# Redesigning a minibinder for a LuxR family regulator

The target is a LuxR family transcriptional regulator from Bacteroidota, or possibly one domain of it. Its binding site is made mostly of helices and loops, with hydrophobic side chains set among charged and polar ones.

Target sequence: MSLNKSASRYMVAIADDHRLVAESLSHLINDIPGFEVILIGSNGKVLLDKLANSPTLPDIAILDINMPEMNGVATARQLSETYPNIRLLALSMNDDETSVIQMIRSGCRGYLLKDCTQSELQRAMTEILERGFYYSDFVTGKLIHTIHKEEKNPDQLVRLTEREMEFLKYAASEMTYKEIANSMKLSERTIDGYREALFEKLQVKSRVGLVLFAIRAGWVKADRT

The starting minibinder has 87 residues: MFRVIIQLFQEAIEEAIEDGDDENARGYREARRIQRRVARARRKEEKLRLLREIREILLEMYGELGNQEAFDYIILIDIVLRAIERQ

Modelled complex:
């Protein structure tokens, strides 16, 4: 434990639409040495309004996923863009896999269930503030479980042309895009077109996303060379 | 899969350099260096140790540098870790 933790006071904001939950969290956090709740918003918009008028910014914001009007995902995205130095911890009443993934991808550096203990909350906040993240085996398990569930009939996910499938299989290999173009007897410009089309169709941003899709579809196995 | 991951890191390095993102380029270079060691390692335990080092680098990039793309690499590394643990 660093000397900084014992001497400093971290400032906390909470966004939760359930007043009793927010008040309970506030009391719980204020009882933890080194932490102080300075802002509470009943939703993302209220929290952002308070932040814009606050003389002091929090070090960490705790966000309820299922807030009305401006949900937790949208709140996390806007906080990450407007206040990049505020760390984000997501709280949820349930372990919905889609919500966990969306919150993490929107900038949350940790995720907890609302039934967590005071010790778990303290640990999560501390690790996020000092190490930049808090992800348990629970979160990792949810990510892996989500991938396995999406190994359903390809027609339920995306319909790909035969040439698109051929490109995807090569993209999930060790080949460069130039090598793929040569193998498919296409120009590199044409390969760029396939890549961009698949990024849009599959809702991925990079080649690693194509590889993850290929694993989910069962075309590539993670345990083979 | 080990060589696929090396290629993915190579492309991530090139993109980070084009974007002028020196810190992310450095992180991906270190991850690629360790991944090459994973590909050469003969023992299961050494592969697992090295993959965990890659995961820590990617987590730091995601957490401290705010690199959203690192998250997908973390998922892939975790999938490979679990696959090797079952061998």
């Amino acid at each position: 434990m660093s000397l900084n933790k014992s001497a400093s006071r971290y400032m906390v904001a909470i966004a939760d639409d359930h007043r009793l939950v927010a008040e309970s969290l506030s009391h719980l956090i204020n009882d933890i040495p080194g932490f102080e709740v300075i802002l509470i918003g009943s939703n993302g918009k209220v929290l952002l309004d308070k932040l814009a008028n606050s003389p002091t910014l929090p070090d960490i914001a705790i966000l309820d996923i299922n807030m009305p009007e401006m949900n937790g995902v949208a709140t996390a995205r806007q906080l990450s863009e407007t206040y990049p130095n505020i760390r984000l911890l997501a709280l949820s009443m349930n372990d919905d896999e889609t919500s966990v993934i969306q919150m993490i991808r929107s900038g949350c550096r940790g995720y907890l269930l609302k039934d967590c203990t005071q010790s778990e909350l303290q640990r999560a906040m501390t690790e996020i503030l000092e190490r930049g993240f808090y992800y348990s085996d629970f979160v990792t398990g949810k990510l892996i479980h989500t991938i396995h569930k999406e190994e359903k009939n390809p027609d339920q996910l995306v319909r790909l042309t035969e040439r698109e499938m051929e490109f995807l299989k090569y993209a999930a290999s060790e080949m460069t895009y130039k090598e793929i173009a040569n193998s498919m007897k296409l120009s590199e410009r044409t390969i760029d077109g396939y890549r961009e089309a698949l990024f849009e169709k599959l809702q991925v941003k990079s080649r690693v996303g194509l590889v993850l899709f290929a694993i989910r579809a069962g075309w590539v196995k993670a345990d083979r060379t | 899969m080990f060589r696929v991951i090396i290629q993915l890191f190579q492309e991530a390095i090139e993109e980070a350099i084009e974007d002028g993102d020196d810190e992310n380029a450095r992180g991906y270079r270190e991850a690629r260096r360790i991944q090459r060691r994973v590909a050469r390692a003969r023992r299961k335990e050494e592969k697992l140790r090295l993959l965990r080092e890659i995961r820590e680098i990617l987590l730091e990039m995601y957490g401290e540098l705010g690199n959203q793309e690192a998250f997908d690499y973390i998922i892939l590394i975790d999938i490979v870790l679990r696959a090797i643990e079952r061998q």

All structures and changes in binding described here are computed, not measured. A script picks the substitutions, and each variant is built on and compared with the best design so far, the current lead. The binder meets the target through its N-terminus and helices 1, 3 and 4. Any residue numbered above 87 is the target's.

## M1E/Y73F/Q87N

The binder's Met1 rests on target Val211, Ile215 and Ala222 and makes a backbone hydrogen bond with Arg224. Tyr73, in helix 4, touches Val208, and the terminal Gln87 grazes Asp223.

The variant behaves as a compromised binder in the prediction. It cannot be placed reliably on the target, so its contacts are unknown. A charge in Met1's hydrophobic surroundings is one possible cause.

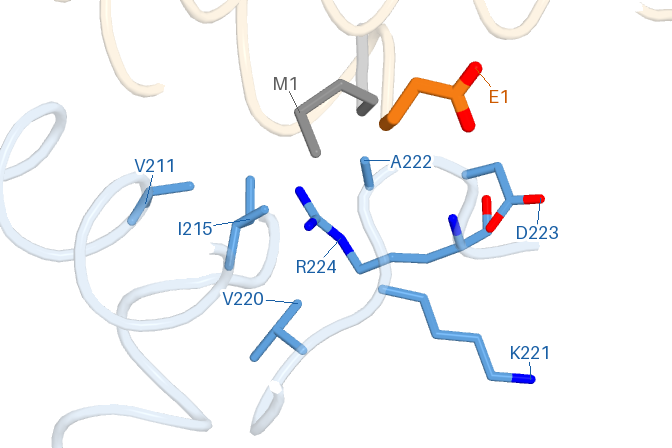
M1E near target Val211, Ile215 and Ala222, with the old side chain gray, the new one orange and target residues blue. In every panel, a dashed line is a polar contact in that particular model; the text counts only contacts that most of the models share.

## L8F/E11F

In helix 1, Leu8 lies against target Arg207, Val208 and Val211, while Glu11 forms a salt bridge with Arg207.

Against the current lead, predicted binding is judged far worse, and no dependable pose emerges. The rings may crowd this surface, and phenylalanine cannot replace the salt bridge.

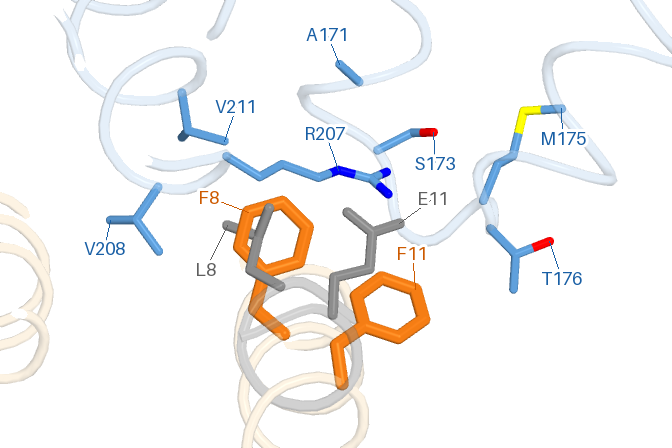
L8F/E11F beside target Arg207, Val208 and Val211.

## L59F/G63F

In helix 3, Leu59 contacts target Phe133 and Tyr135. Gly63, with no side chain, hardly reaches Arg109 and Gly132.

The prediction: a better binder, which becomes the current lead. Phe59 keeps leucine's partners and adds Thr140. Phe63 spreads over Gly107, Cys108, Arg109, Phe133 and Tyr135, with a backbone hydrogen bond to Arg109. The binder's Arg52 and Glu64 also gain salt bridges to Asp137 and Arg109, respectively. The rings probably cover this aromatic patch more fully, though their contributions cannot be separated here.

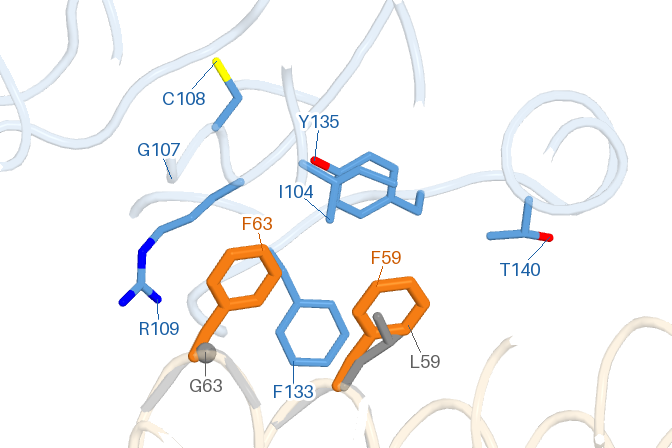
L59F/G63F with target Arg109, Phe133 and Tyr135, the old binder overlaid on the new pose.

## I17V/F63H/D78T

Ile17, in helix 1, has no lasting target contact. Phe63 covers the patch around Tyr135, and Asp78, in helix 4, hydrogen-bonds to Thr140.

With these substitutions, affinity is expected to hold about steady, and the current lead stays. His63 touches fewer residues but keeps Arg109 and hydrogen-bonds to Tyr135, while Thr78 meets Ile144. A polar ring may make up for some lost packing.

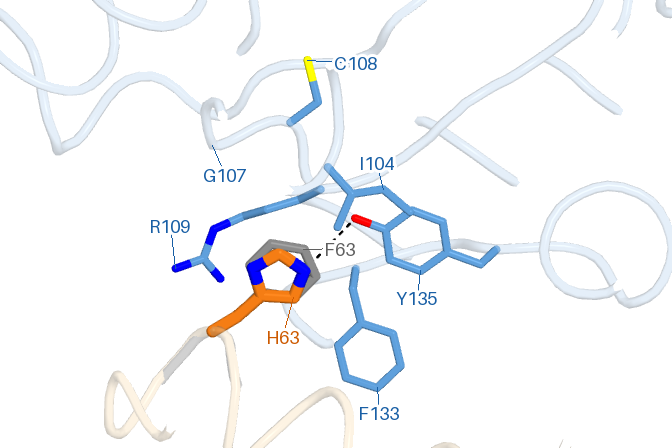
F63H beside target Arg109, Phe133 and Tyr135.

## F71L

Phe71, in helix 4, sits against target Ile101, Ile104 and Arg105.

F71L is predicted to render the binder more potent at binding, and it is carried forward. Leucine touches the same residues, so the contacts do not explain the gain. A smaller, nonplanar side chain may simply fit more comfortably.

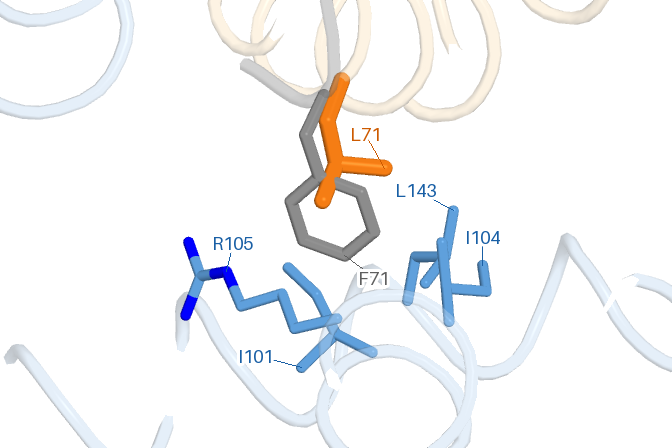
F71L against target Ile101, Ile104 and Arg105.

## F59I/D72Q/A83K

Phe59 lies on target Phe133, Tyr135 and Thr140. In helix 4, Asp72 touches Val208 and Leu212, and Ala83 touches Ala222 and Asp223.

Modelled binding after these substitutions is far weaker. Ile59 loses Phe133, Lys83 loses Ala222, and Gln72 keeps aspartate's neighbors. Removing the ring at 59 is a plausible cause, but it is not isolated.

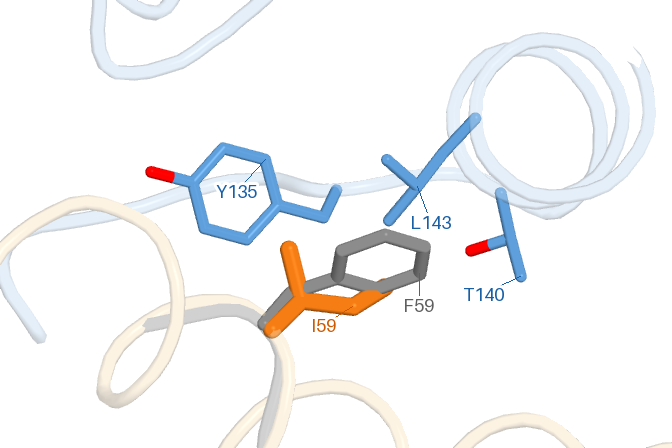
F59I with target Tyr135, Thr140 and Leu143, the old binder overlaid on the new pose.

## E56W/F63T

In helix 3, Glu56 forms a salt bridge with target Arg131, and Phe63 contacts Cys108, Arg109, Phe133 and Tyr135.

This variant behaves as a severely compromised binder in the model. Trp56 gives up the salt bridge and settles on Arg109, Phe133 and Tyr135, while Thr63 shifts to Ile104 and Arg105. Arg52 also parts from Asp137. Helix 3 appears to sit differently, with the new ring failing to compensate for the old one.

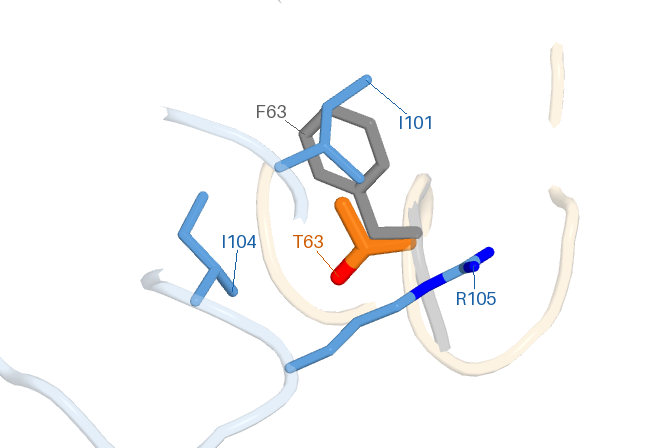
F63T with target Ile101, Ile104 and Arg105, the old binder overlaid on the new pose.

## F63I/E69Q/R82Y

Phe63 rests on the patch around Tyr135. In helix 4, Glu69 hydrogen-bonds to target Ser206 and Arg82 leans on Ile144.

Computed binding is judged far worse than the current lead's. Gln69 keeps the hydrogen bond and Tyr82 adds Thr140, but Ile63 only brushes Gly107. The binder's Arg52 and Arg55 lose their salt bridges to Asp137. A branched side chain at 63 seems a poor substitute for a flat ring.

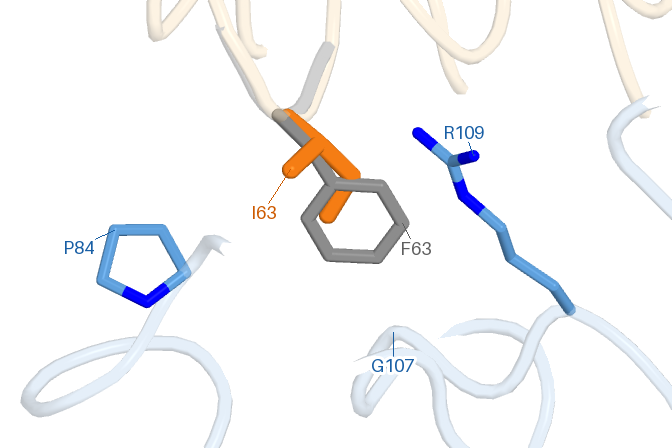
F63I with target Gly107 and Arg109, the old binder overlaid on the new pose.

## V4Q/F63I

Val4, in helix 1, nestles against target Ala172, Ser173 and Val211, while Phe63 spans Cys108, Arg109, Phe133 and Tyr135.

The modelled result: a far worse binder. Gln4 retains only Ser173, Ile63 touches only Gly107, and Glu56 loses its salt bridge. Both substitutions give up hydrophobic packing, so both may contribute.

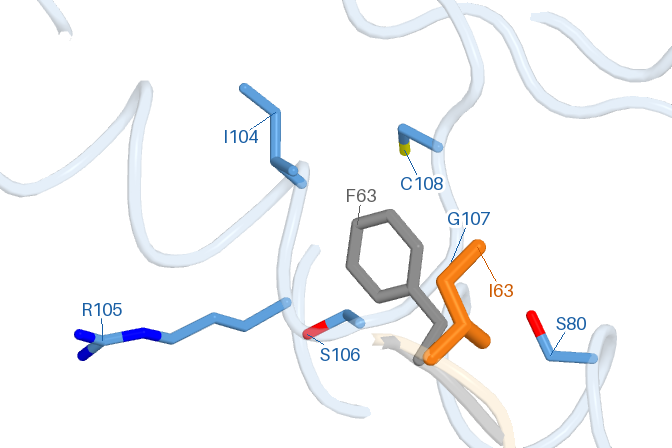
F63I with target Ile104, Gly107 and Cys108, the old binder overlaid on the new pose.

## L8S/E64D

Leu8 contacts target Arg207, Val208 and Val211, and Glu64, in helix 3, pairs with Arg109.

Should the binder carry L8S/E64D, its predicted affinity falls sharply. Asp64 preserves the salt bridge, but Ser8 scarcely reaches the target and Met1 loses Val211. Small, polar serine probably leaves the valines poorly covered.

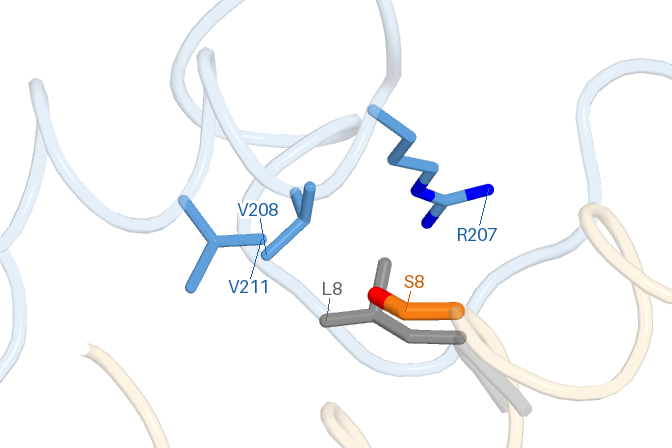
L8S facing target Arg207, Val208 and Val211.

## F2Y/E56D/D78T

Phe2, at the start of helix 1, grazes target Thr225. Glu56 pairs with Arg131, and Asp78 hydrogen-bonds to Thr140.

These substitutions are predicted to make the binder more potent at binding, and all three join the current lead. Tyr2 settles onto Thr225, and Asp56 keeps the salt bridge while touching Phe133. Thr78 loses the hydrogen bond but lies against Thr140 and Ile144, and the neighboring Ile79 reaches Ile147. Closer packing may explain the gain, though no single substitution can be credited, and D78T also appears in an earlier, neutral variant.

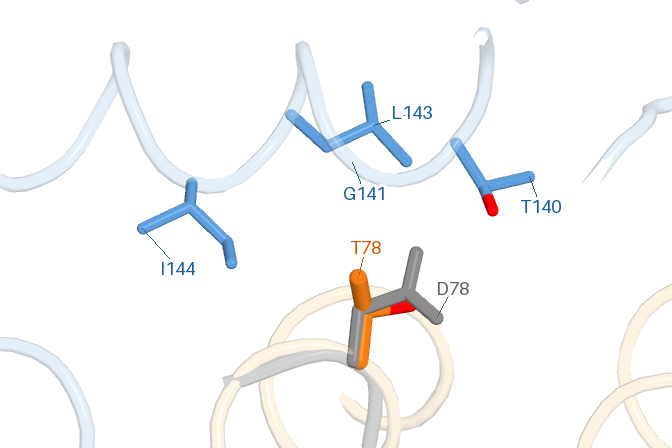
D78T beside target Thr140 and Ile144.

## R3Y/R52M/D72A

Arg3, in helix 1, forms a salt bridge with target Glu174, as Arg52 in helix 3 does with Asp137. Asp72 touches Val208 and Leu212.

Predicted binding after these substitutions is weaker. Tyr3 still touches Glu174 and Met52 skims Asp137, but both salt bridges are gone, and Ala72 keeps only Val208. The lost charge pairs are a likely part of the cost.

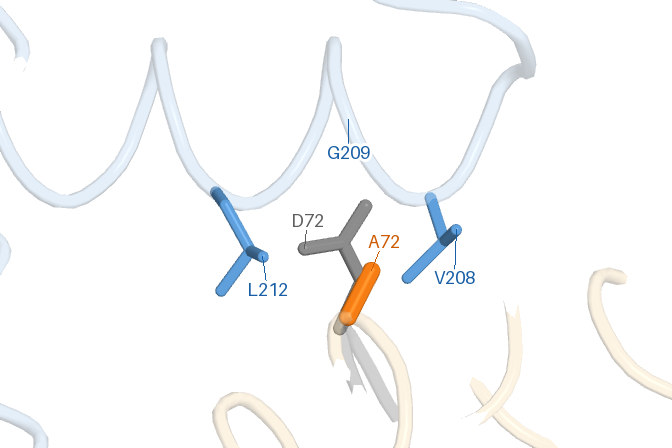
D72A near target Val208, Gly209 and Leu212.

## F59Q

Phe59 presses its ring against target Phe133, Tyr135 and Thr140.

F59Q behaves as a badly compromised binder in the prediction. Glutamine still reaches both aromatic residues but loses Thr140. Arg52 also loses its salt bridge to Asp137, and Arg55 its hydrogen bond to Thr140. This lone substitution suggests that the ring both buries surface and holds its helix 3 neighbors in place.

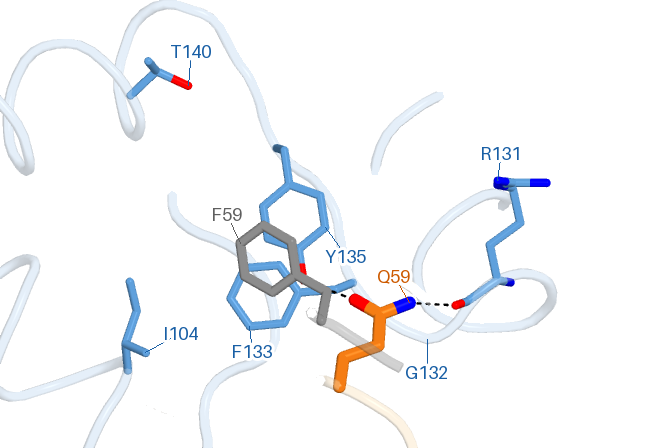
F59Q among target Phe133, Tyr135 and Thr140.

## E11D/D72M/Y73L

Glu11 touches target Tyr177 and pairs with Arg207. Asp72 and Tyr73 both contact Val208, and Asp72 also meets Leu212.

Compared with the current lead, modelled binding is judged far worse. Asp11 has no lasting contact, Met72 keeps only Leu212, and Leu73 stays on Val208. Aspartate may be too short to reach Arg207, although the helix 4 changes could matter too.

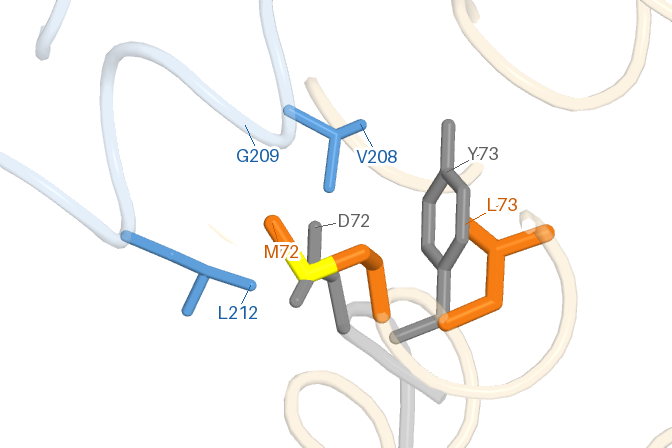
D72M/Y73L beside target Val208, Gly209 and Leu212.

## Q7D/E60Y/I74V

Gln7, in helix 1, lies against target Glu174. Glu60 in helix 3 and Ile74 in helix 4 only graze Phe133 and Leu143, respectively.

The computed verdict: a far worse binder. Tyr60 and Val74 remain marginal, and Asp7 now hardly meets Glu174. Repulsion between those two acids is plausible, but the contacts do not clearly explain so large a drop.

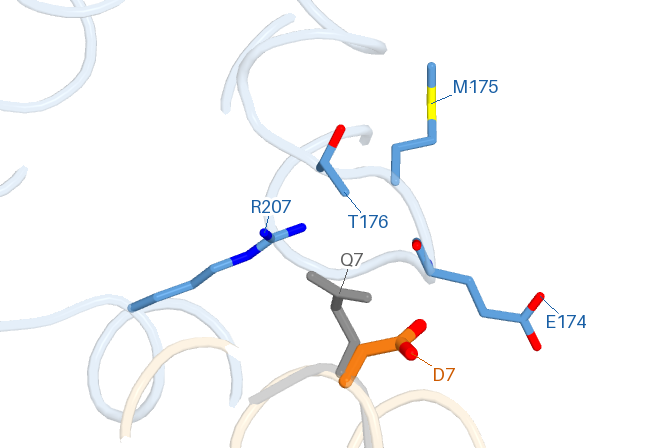
Q7D near target Glu174, Thr176 and Arg207.

## F59L/Y62L

Phe59 contacts target Phe133, Tyr135 and Thr140. A turn along helix 3, Tyr62 rests on Ile104 and hydrogen-bonds to its backbone.

With F59L/Y62L, affinity is expected to fall steeply. Leu59 retains only Phe133, and Leu62, lacking a hydroxyl, loses the hydrogen bond and most of its contact with Ile104. Both leucines probably lack the reach of the rings they replace.

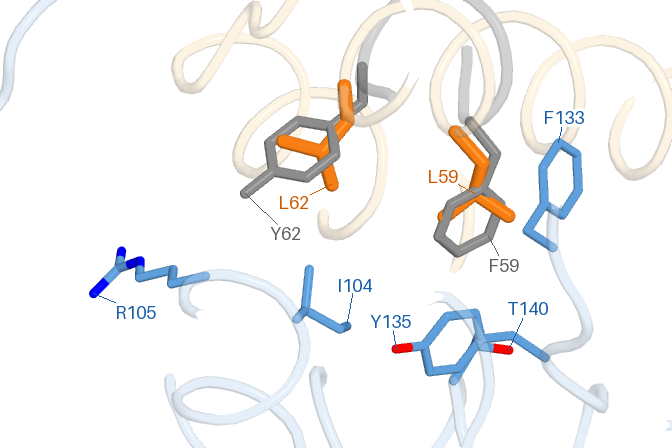
F59L/Y62L with target Ile104, Phe133, Tyr135 and Thr140.

## The final design: F2Y/E56D/L59F/G63F/F71L/D78T

The best design combines L59F/G63F, F71L and F2Y/E56D/D78T. It is predicted to bind far better than the starting design, and its interface is modelled with confidence.

Final sequence: MYRVIIQLFQEAIEEAIEDGDDENARGYREARRIQRRVARARRKEEKLRLLREIRDILFEMYFELGNQEALDYIILITIVLRAIERQ

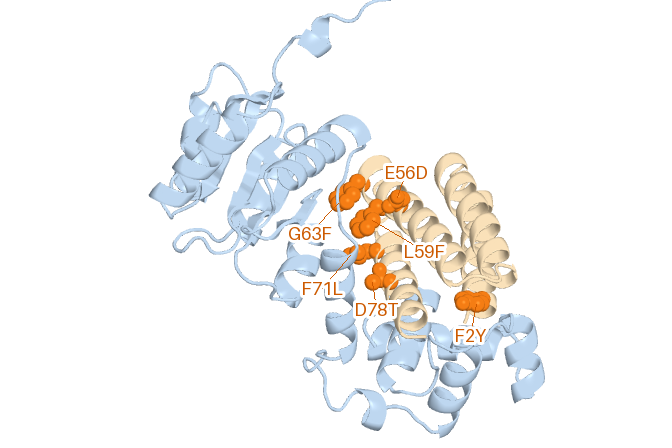
The final complex, with the target pale blue, the binder pale orange and side chains that differ from the start as orange spheres.

## What this target wants from a binder

On helix 3, the predictions favor rings at 59 and 63, facing target Phe133 and Tyr135. Phe59 has the most direct support. Histidine appears tolerated at 63, whereas every variant with threonine or isoleucine there fares far worse. The favored design also keeps Tyr62 against Ile104, and pairs Arg52 and Arg55 with Asp137, Asp56 with Arg131, and Glu64 with Arg109.

At the N-terminus and on helix 1, the predictions favor nonaromatic, hydrophobic Met1, Val4 and Leu8 around target Val211. Beside them, Arg3 and a neutral Gln7 face Glu174, and Glu11 is long enough to reach Arg207. On helix 4, leucine is preferred to phenylalanine at 71, Ile75 and Leu76 cover Leu212, and Thr78 and Ile79 cover Ile144.

The changes to avoid appear to be removing the helix 3 rings, breaking salt bridges, putting polar residues at 1, 4 or 8, and placing a ring at 8 or an acid at 7. Every variant that replaces Asp72 or Tyr73 also loses predicted affinity. Most of these cautions come from combined substitutions, so they are less certain than the lessons of F59Q and F71L.